# Substitutions in a minibinder against halocyanin

Target, halocyanin from Halobacteria: MERRQVLKTAGILATGGVTGLAGCSSSGNGDGGGEPTTTETQETAGGSGDSNTVMMVTDGSEYYFDPIGLFIESGETVTFEIQSGSHSATAYKEGTSSASVTRIPESAETFNSETLSEQGATFEHTFETTGTYDYFCIPHKTLGMVGRIVVGEPGGPAEGSMPPDGDVPESQTIVDQGSVSYSSFSG

Starting binder: DEFLERMLENMSDDDLDYFLEYYAENYDPYKLSEFINDAKYISRSRKIRIIRMLDRVLERLKRR

The predicted pose of the binder on its target:
């Protein structure tokens, strides 16, 4: 392939269909209400004792959430934190360009951290609707970087099958163990 | 775009490394990741290769 074709390909990808790269002054459009809510939802006095932090990890050629499976109660907040590399925590909800798979409860609020790249960067999401939530990392979806959170009890469209992009622990195992580390799941 | 996807499917490793570095220096590399992951005309094994090369490129650029 010629070098000019490579440069044309880059330009086309940057401007084709997905025009958000150089398009608008996006920061101003956010209504000042950008991401204000996370800090004020601390009223679920988390006396349960379970860690609600999911680390997002690059380790050599492995890319994973740890724990890969987590049990929480309705109304609890999970913190996703970059340990290393660049990652997102993104719910399997129709409305992404990969189209047509919903793997969170029908009435559940979706979530998408977008890609975070700084060690220690965090994203928080509070889970209200009971059921099973599958999620993935945008940059590493095809490499099998997926996870599962069970809220209250298993339920919804995620049950009975695995995400299309990789395997997660069975929901009952997550409920029974409270959390499933990536190392114990992958062996 | 099928044409763009097939170009990425068939690029030599040298051309792909050049493309990924150029793209990451000039554009949002995570939009490229999303495009690759959702592509219909790039094989799964090829997607994995491209994404791993992109991660190496991004680490290389970060260390400069």
């Amino acid at each position: 392939m010629e070098r000019r074709q490579v440069l044309k390909t880059a330009g086309i990808l940057a401007t084709g269909g997905v025009t958000g790269l150089a398009g608008c002054s996006s920061s101003g459009n956010g209504d000042g209400g950008g991401e204000p809510t996370t800090t004020e939802t601390q009223e679920t006095a988390g006396g349960s004792g379970d860690s609600n932090t999911v680390m997002m990890v690059t380790d050599g050629s492995e890319y994973y959430f740890d724990p890969i499976g987590l049990f929480i109660e309705s109304g609890e907040t999970v913190t996703f934190e970059i340990q290393s590399g660049s990652h997102s925590a993104t719910a399997y909800k129709e409305g992404t360009s990969s189209a047509s798979v919903t793997r969170i409860p029908e009435s559940a609020e979706t979530f998408n951290s977008e890609t975070l790249s700084e060690q220690g960067a965090t994203f928080e999401h509070t889970f209200e609707t009971t059921g099973t939530y599958d999620y993935f990392c945008i940059p590493h979806k095809t490499l099998g970087m997926v996870g599962r959170i069970v809220v209250g009890e298993p339920g919804g469209p995620a049950e009975g099958s695995m995400p299309p992009d990789g395997d997660v622990p069975e929901s009952q195992t997550i409920v029974d163990q409270g959390s499933v580390s990536y190392s114990s799941f992958s062996g | 775009d099928e044409f763009l996807e097939r170009m990425l499917e068939n690029m030599s490793d040298d051309d792909l490394d050049y493309f990924l570095e150029y793209y990451a220096e000039n554009y949002d590399p995570y939009k490229l990741s999303e495009f690759i992951n959702d592509a219909k005309y790039i094989s799964r094994s090829r997607k994995i290769r491209i994404i791993r090369m992109l991660d190496r490129v991004l680490e290389r650029l970060k260390r400069r």

Nothing was measured in the lab; every structure and outcome here is a computed prediction.

## Helices 4 and 1 at target T142 and Q5

Trial 1 made I48->V in binder helix 4, where isoleucine lay against target T142 and L143. The substitution made no appreciable difference to predicted binding, so the starting design remained the reference, the best design so far. Valine kept only target L143, while binder R52 gained packing against target S61 and binder D55 lost its packing against target Y63. The extra methyl group appeared dispensable.

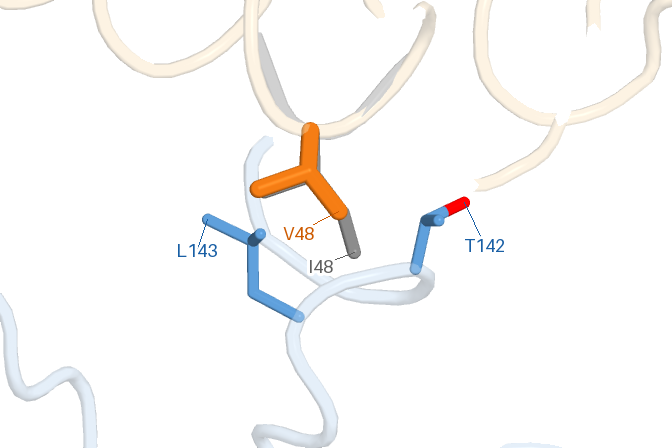
I48->V beside target T142 and L143, with the old side chain in gray, the new one in orange and target residues in blue. In every panel, a dashed line is a polar contact in that particular model; some don't hold up in repeat predictions, and the text doesn't count them.

Trial 2 made M7->I in binder helix 1, where methionine touched target Q5. Set against the reference, the variant was predicted to be an equivalent binder and was not kept. Isoleucine only grazed target T9, suggesting that little depended on the original contact.

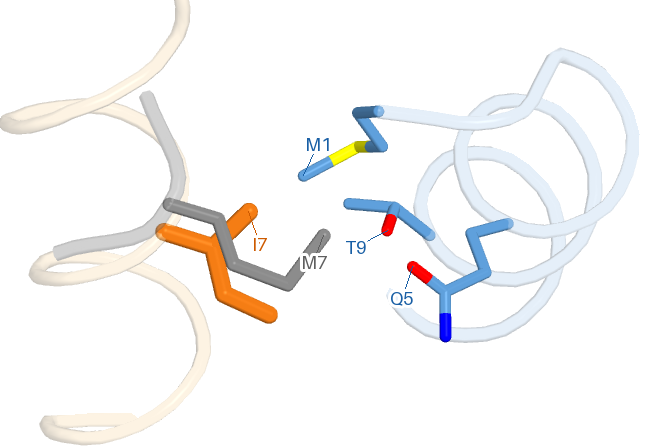
M7->I with target M1, Q5 and T9.

## The aromatic contacts of helices 3 and 2

Trial 3 made Y30->F in binder helix 3. The tyrosine rested on target S86 and T115 and formed hydrogen bonds to target S86 and S117. The variant was predicted to bind better than the reference and replaced it. Phenylalanine kept the packing without the hydrogen bonds, and binder R52 gained a contact with target Y63. The ring was probably the useful part, since a hydroxyl's bonds do not always repay the cost of taking it out of water.

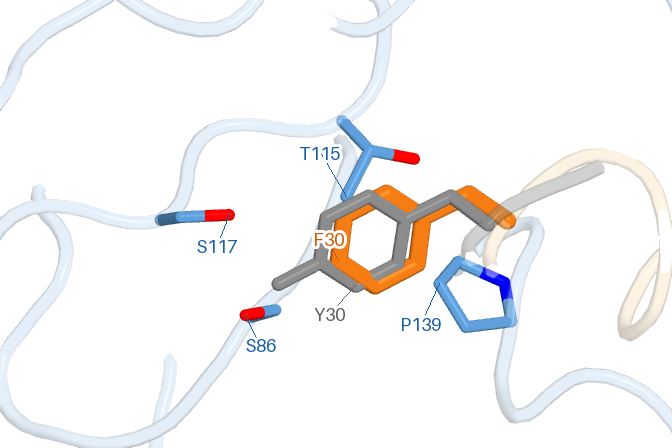
Y30->F with target S86, T115, S117 and P139.

Trial 4 combined Y18->F in binder helix 2 with D55->S in helix 4. The tyrosine lay against target R3, V6 and L7, and the aspartate was hydrogen-bonded to target Y63 and H140. The modelled complex seemed more loosely bound, and both substitutions were dropped. The binder could not be placed reliably, so its new contacts were unknown. Serine may have been too short to replace the aspartate's bonds, but this trial did not separate the two changes.

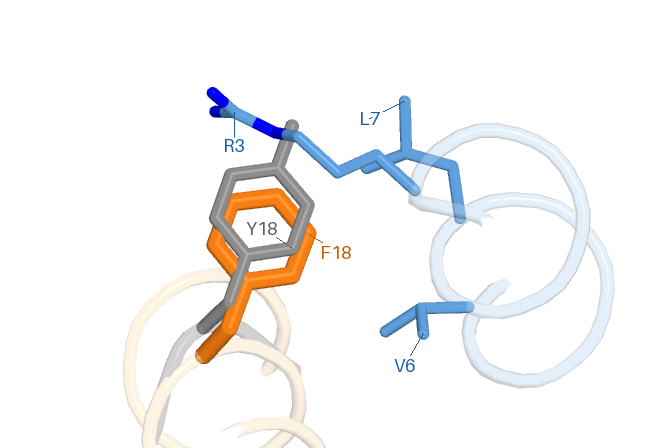
Y18->F with target R3, V6 and L7.

## Helix 4 along target T142, S61 and Y63

Trial 5 made R44->H, replacing an arginine that touched target T142 and hydrogen-bonded to its backbone. The predicted consequence was neither a gain nor a loss, and the reference stood. Histidine still touched target T142 but made no hydrogen bond, which suggested that the bond contributed little.

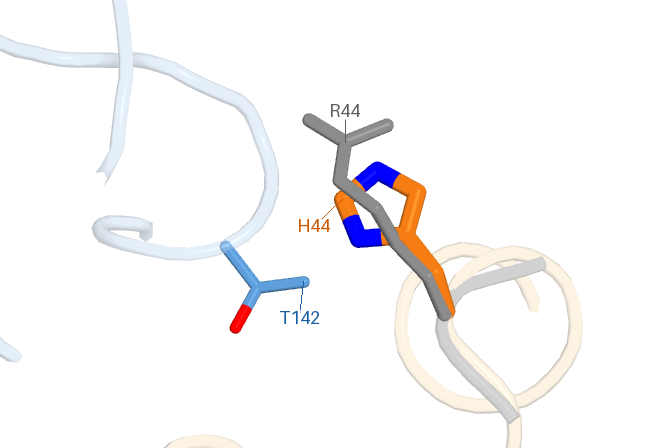
R44->H with target T142.

Trial 6 paired R46->Q with R52->M. Binder R46 had no lasting target contact, whereas binder R52 bonded to the backbone of target S61 and lay against target Y63 and L143. Computed binding moved neither up nor down, and the pair was not kept. Glutamine stayed clear of the target, and methionine packed against the same residues as the arginine it replaced. Nonpolar contact may have offset the lost hydrogen bond.

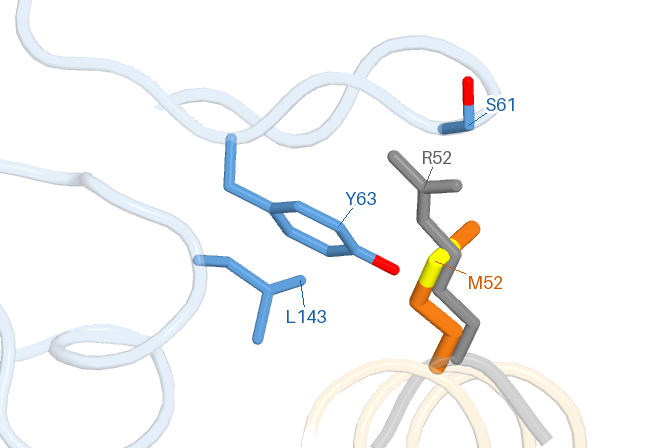
R52->M with target S61, Y63 and L143.

Trial 7 made R52->M alone, at the same site by target S61, Y63 and L143. It left predicted binding about the same and was not carried forward. Methionine touched target S61 and L143, while binder M7 lost target T9, binder M11 lost target M1, and binder D15 lost its bond to the backbone of target M1. Those contacts apparently mattered little.

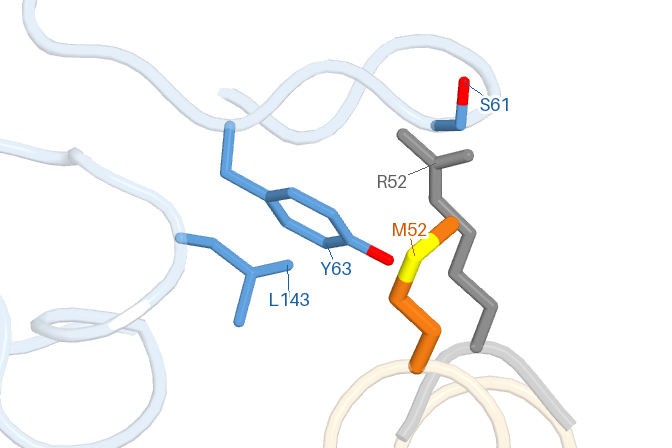
R52->M alone, with target S61, Y63 and L143.

Trial 8 combined R52->M with D17->E, at a helix 2 position that made no stable target contact. The variant was a predicted equal of the reference, which stayed unchanged. Methionine met target S61, Y63 and L143, and glutamate found no partner, as might be expected of a small change away from the interface.

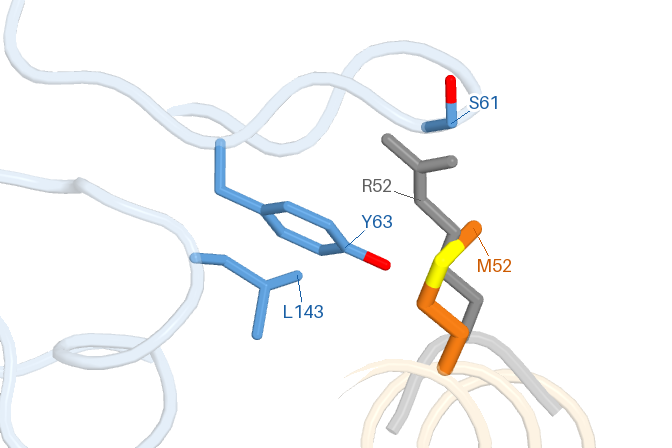
R52->M in the double variant, with target S61, Y63 and L143.

## Helix 3, its preceding loop and the target's N-terminal helix

Trial 9 made M7->T and Y27->F. In the reference, the methionine touched target M1 and T9, and the loop tyrosine touched target A14. The variant was predicted to bind about equally well and was set aside. Phenylalanine reached target A10 and A14, while threonine only brushed target T9. Binder M11 and D15 lost contacts with target M1, and binder Y23 lost target A14. Small gains and losses may have cancelled.

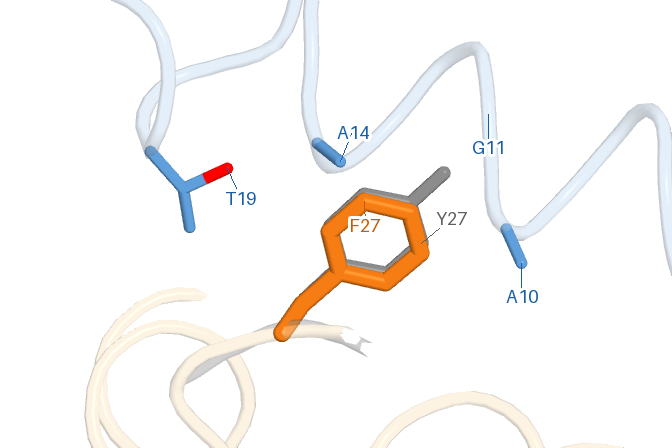
Y27->F with target A10, G11, A14 and T19.

Trial 10 made F30->L, replacing the ring that rested on target S86 and T115. The modelled complex seemed less tightly bound, so phenylalanine stayed. Leucine touched only target T115. Being nonpolar was apparently not enough here, and a broad, flat ring probably covered the patch better than a branched chain.

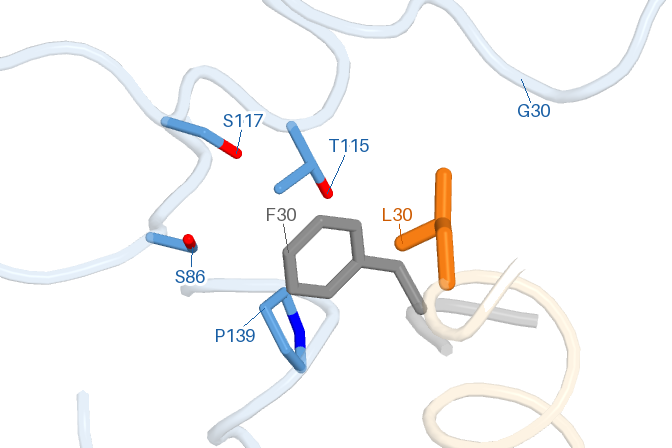
F30->L with target S86, T115, S117 and P139.

Trial 11 made D28->Y, E34->F and D55->W. Binder D28, in the loop, had no lasting target contact. Binder E34 bonded to target S97 and touched target S98 and I138, and binder D55 bonded to target Y63 and H140. The result was a large predicted loss of binding, and all three were discarded. No dependable pose emerged. Bulky rings in place of two hydrogen-bonding carboxylates could have removed polar pairings and crowded the interface, though no single substitution could be blamed.

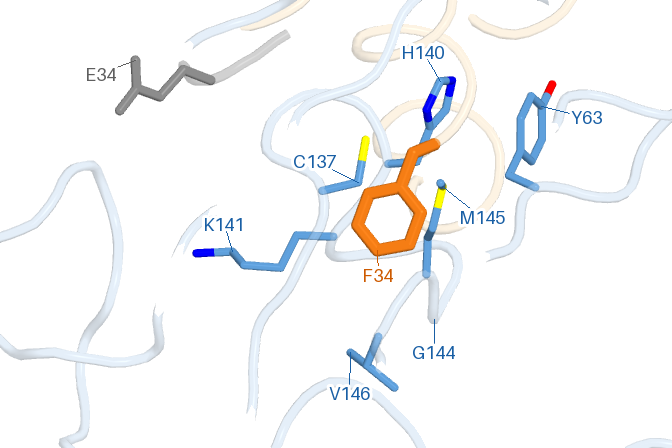
E34->F, with the variant laid onto the earlier design's pose and target residues including Y63, H140, K141 and M145.

Trial 12 made M11->Y, in a binder loop touching target M1, and F30->H, over target S86 and T115. Computed binding moved downward, and the reference was retained. Tyrosine kept target M1 and bonded to target T9, and binder Y23 gained target L13. Histidine kept target T115 and bonded to target S117 but, like leucine, lost target S86. The added hydrogen bonds may not have made up for that packing, although a cost from M11->Y could not be excluded.

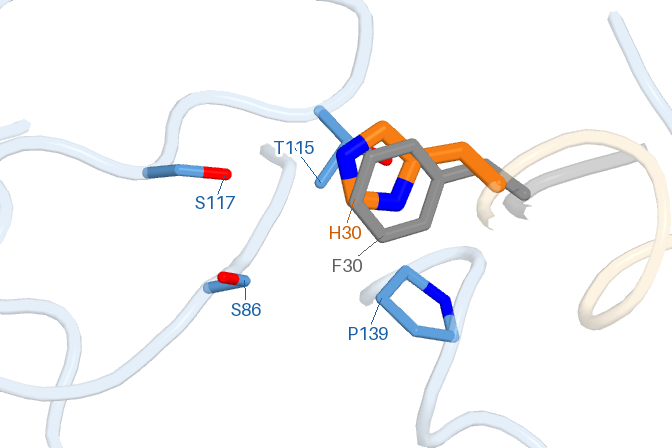
F30->H with target S86, T115, S117 and P139.

Trial 13 made D15->Y in helix 2 and S33->I and D38->Q in helix 3. Binder D15 bonded to the backbone of target M1 and touched target V6, binder S33 lay on target P139, and binder D38 formed a salt bridge with target K141. Together the substitutions made predicted binding worse and were dropped. Isoleucine still touched target P139, but tyrosine and glutamine held no stable contacts. The binder shifted, its L4 leaving target I12 and L13 and its M7 leaving target T9. One or both aspartates may have helped hold it in position.

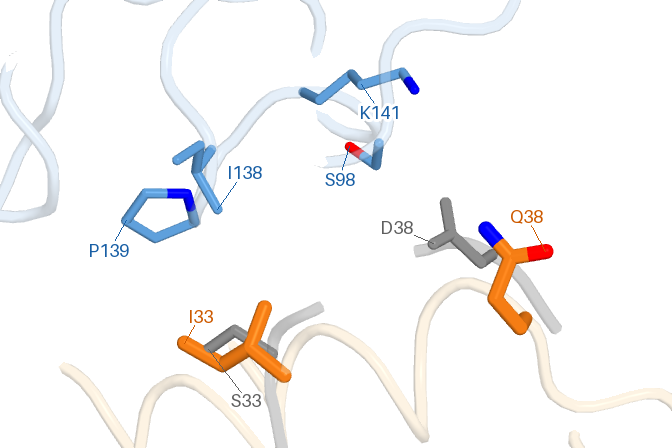
S33->I and D38->Q with target S98, I138, P139 and K141.

## The surface from target P139 to S61

Trial 14 combined S33->M, facing target P139, with R52->M, facing target S61, Y63 and L143. The variant was a stronger predicted binder and became the reference. Binder M33 lay on target P139, and binder M52 on target S61 and Y63. Because R52->M alone had been neutral, the gain probably came from S33->M or from the pairing. A flexible nonpolar chain might cover proline better than serine does, although no new partner appeared.

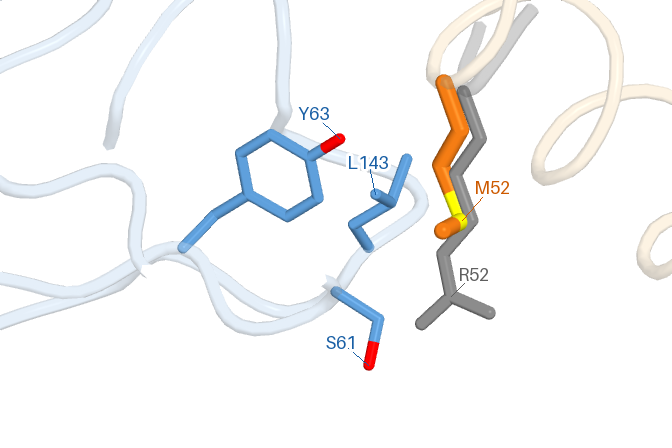
R52->M with target S61, Y63 and L143.

Trial 15 made Y18->Q, R44->D and M52->W. The old residues contacted target R3 and V6, the backbone of target T142, and target S61 and Y63, respectively. The variant was predicted to bind far worse than the reference and was rejected. The binder settled differently, with glutamine and aspartate disengaged and tryptophan touching only target S61. Lost aromatic packing, reversed charge and added bulk were all plausible causes.

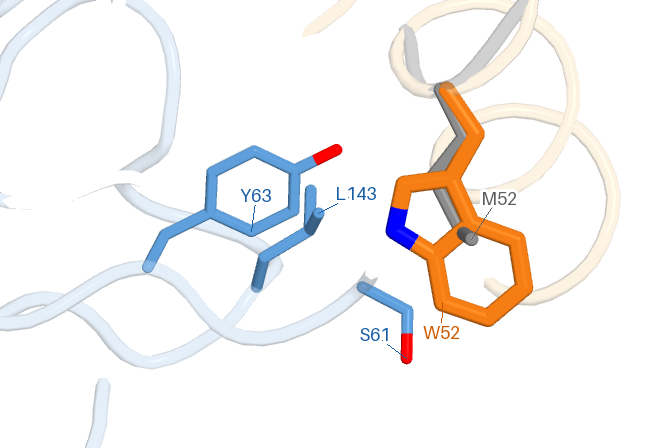
M52->W with target S61, Y63 and L143, the old binder laid onto the new pose.

Trial 16 made M52->W, D55->S and K62->N along helix 4. The methionine lay against target S61 and Y63, the aspartate bonded to target Y63 and H140, and the lysine bonded to the backbone of target S117. The modelled complex seemed far more loosely bound, and none was kept. The pose was too uncertain to assign contacts. M52->W and D55->S had each appeared in an earlier loss, making them suspects, but neither was tested alone.

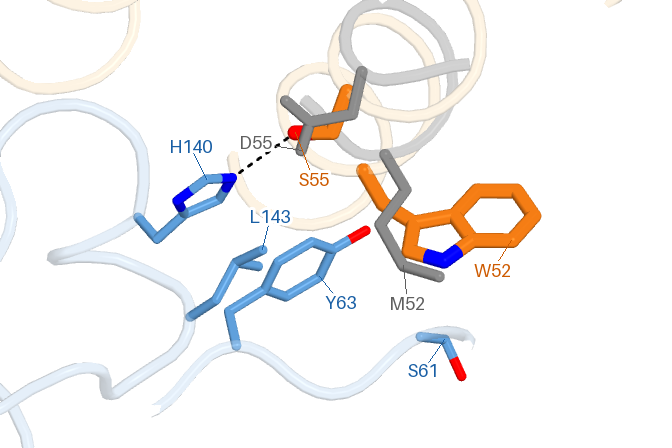
D55->S and M52->W with target S61, Y63, H140 and L143.

## Contacts on the target's N-terminal helix and beyond

Trial 17 made L4->Y, F30->N and M33->R. The leucine, in helix 1, lay against target I12 and L13, the phenylalanine against target S86 and T115, and the methionine against target P139. The predicted effect was a large loss, and the reference stood. No reliable placement was found. All three changes brought polar groups into packing sites, which may have been costly, but their shares were unknown.

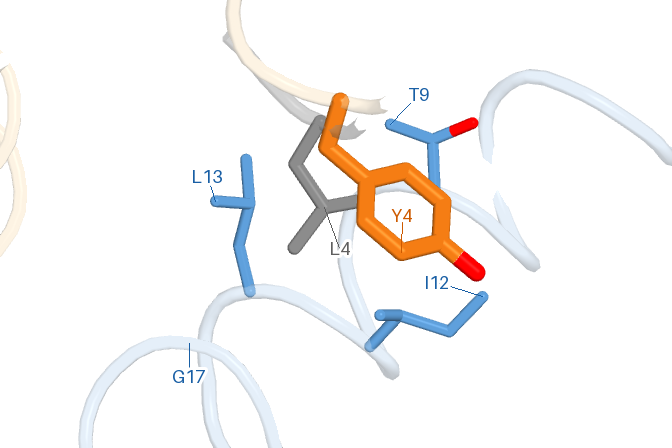
L4->Y with target T9, I12, L13 and G17, the variant laid onto the earlier design's pose.

Trial 18 made Y18->F, R46->Q and L54->M. The tyrosine touched target R3 and V6, while the two helix 4 residues had no lasting target contact. Computed binding moved upward, and all three were carried forward. Phenylalanine touched target L7 as well as R3 and V6, and the other two stayed off the target. A less polar ring may have suited this largely nonpolar patch, but no substitution was isolated. The result also pointed to D55->S as the likelier cause of the loss in trial 4.

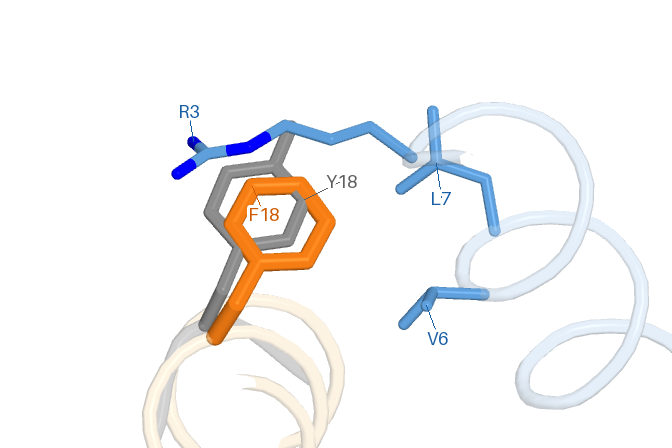
Y18->F with target R3, V6 and L7.

## The whole interface

The best design came from trial 18 and was predicted to bind far better than the start, with a confidently modelled interface. It carried Y18->F, Y30->F, S33->M, R46->Q, R52->M and L54->M.

Final binder: DEFLERMLENMSDDDLDFFLEYYAENYDPFKLMEFINDAKYISRSQKIRIIMMMDRVLERLKRR

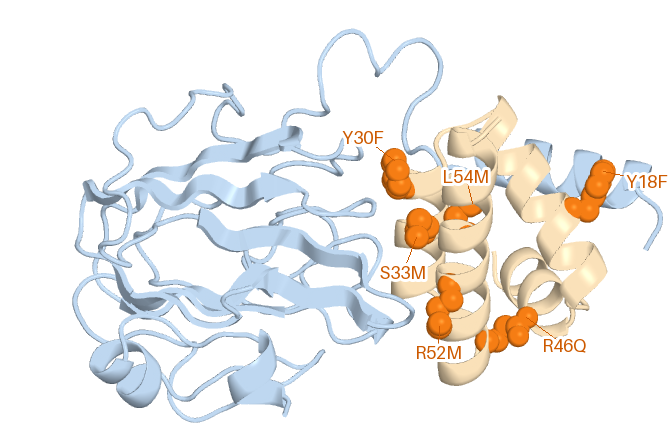
The final complex, with the target in pale blue, the binder in pale orange and the side chains that differ from the start as orange spheres.

The predictions favored a nonpolar, largely aromatic face against the target's N-terminal helix, supplied by binder L4, F18, F19, Y22, Y23, Y27 and F35. The clearest preference was for phenylalanine at binder position 30, over target S86 and T115, where it outperformed both tyrosine and leucine in single substitutions. Methionines at binder positions 33 and 52 were favored as a pair, against target P139 and the patch at target S61 and Y63, while binder I48 and I51 covered target L143.

The favored designs also kept their polar anchors: binder D55 to target Y63 and H140, binder D38 to target K141, binder E34 to target S97, and the untested binder N37 to the backbone of target I138, P139 and T142. The predictions argued against replacing those acidic residues or binder D15, against tryptophan at binder positions 52 and 55, and against polar side chains such as glutamine at 18 or histidine and asparagine at 30, though these warnings all came from combined substitutions. Modest changes at binder positions 7, 17, 27 and 48 offered no predicted gain.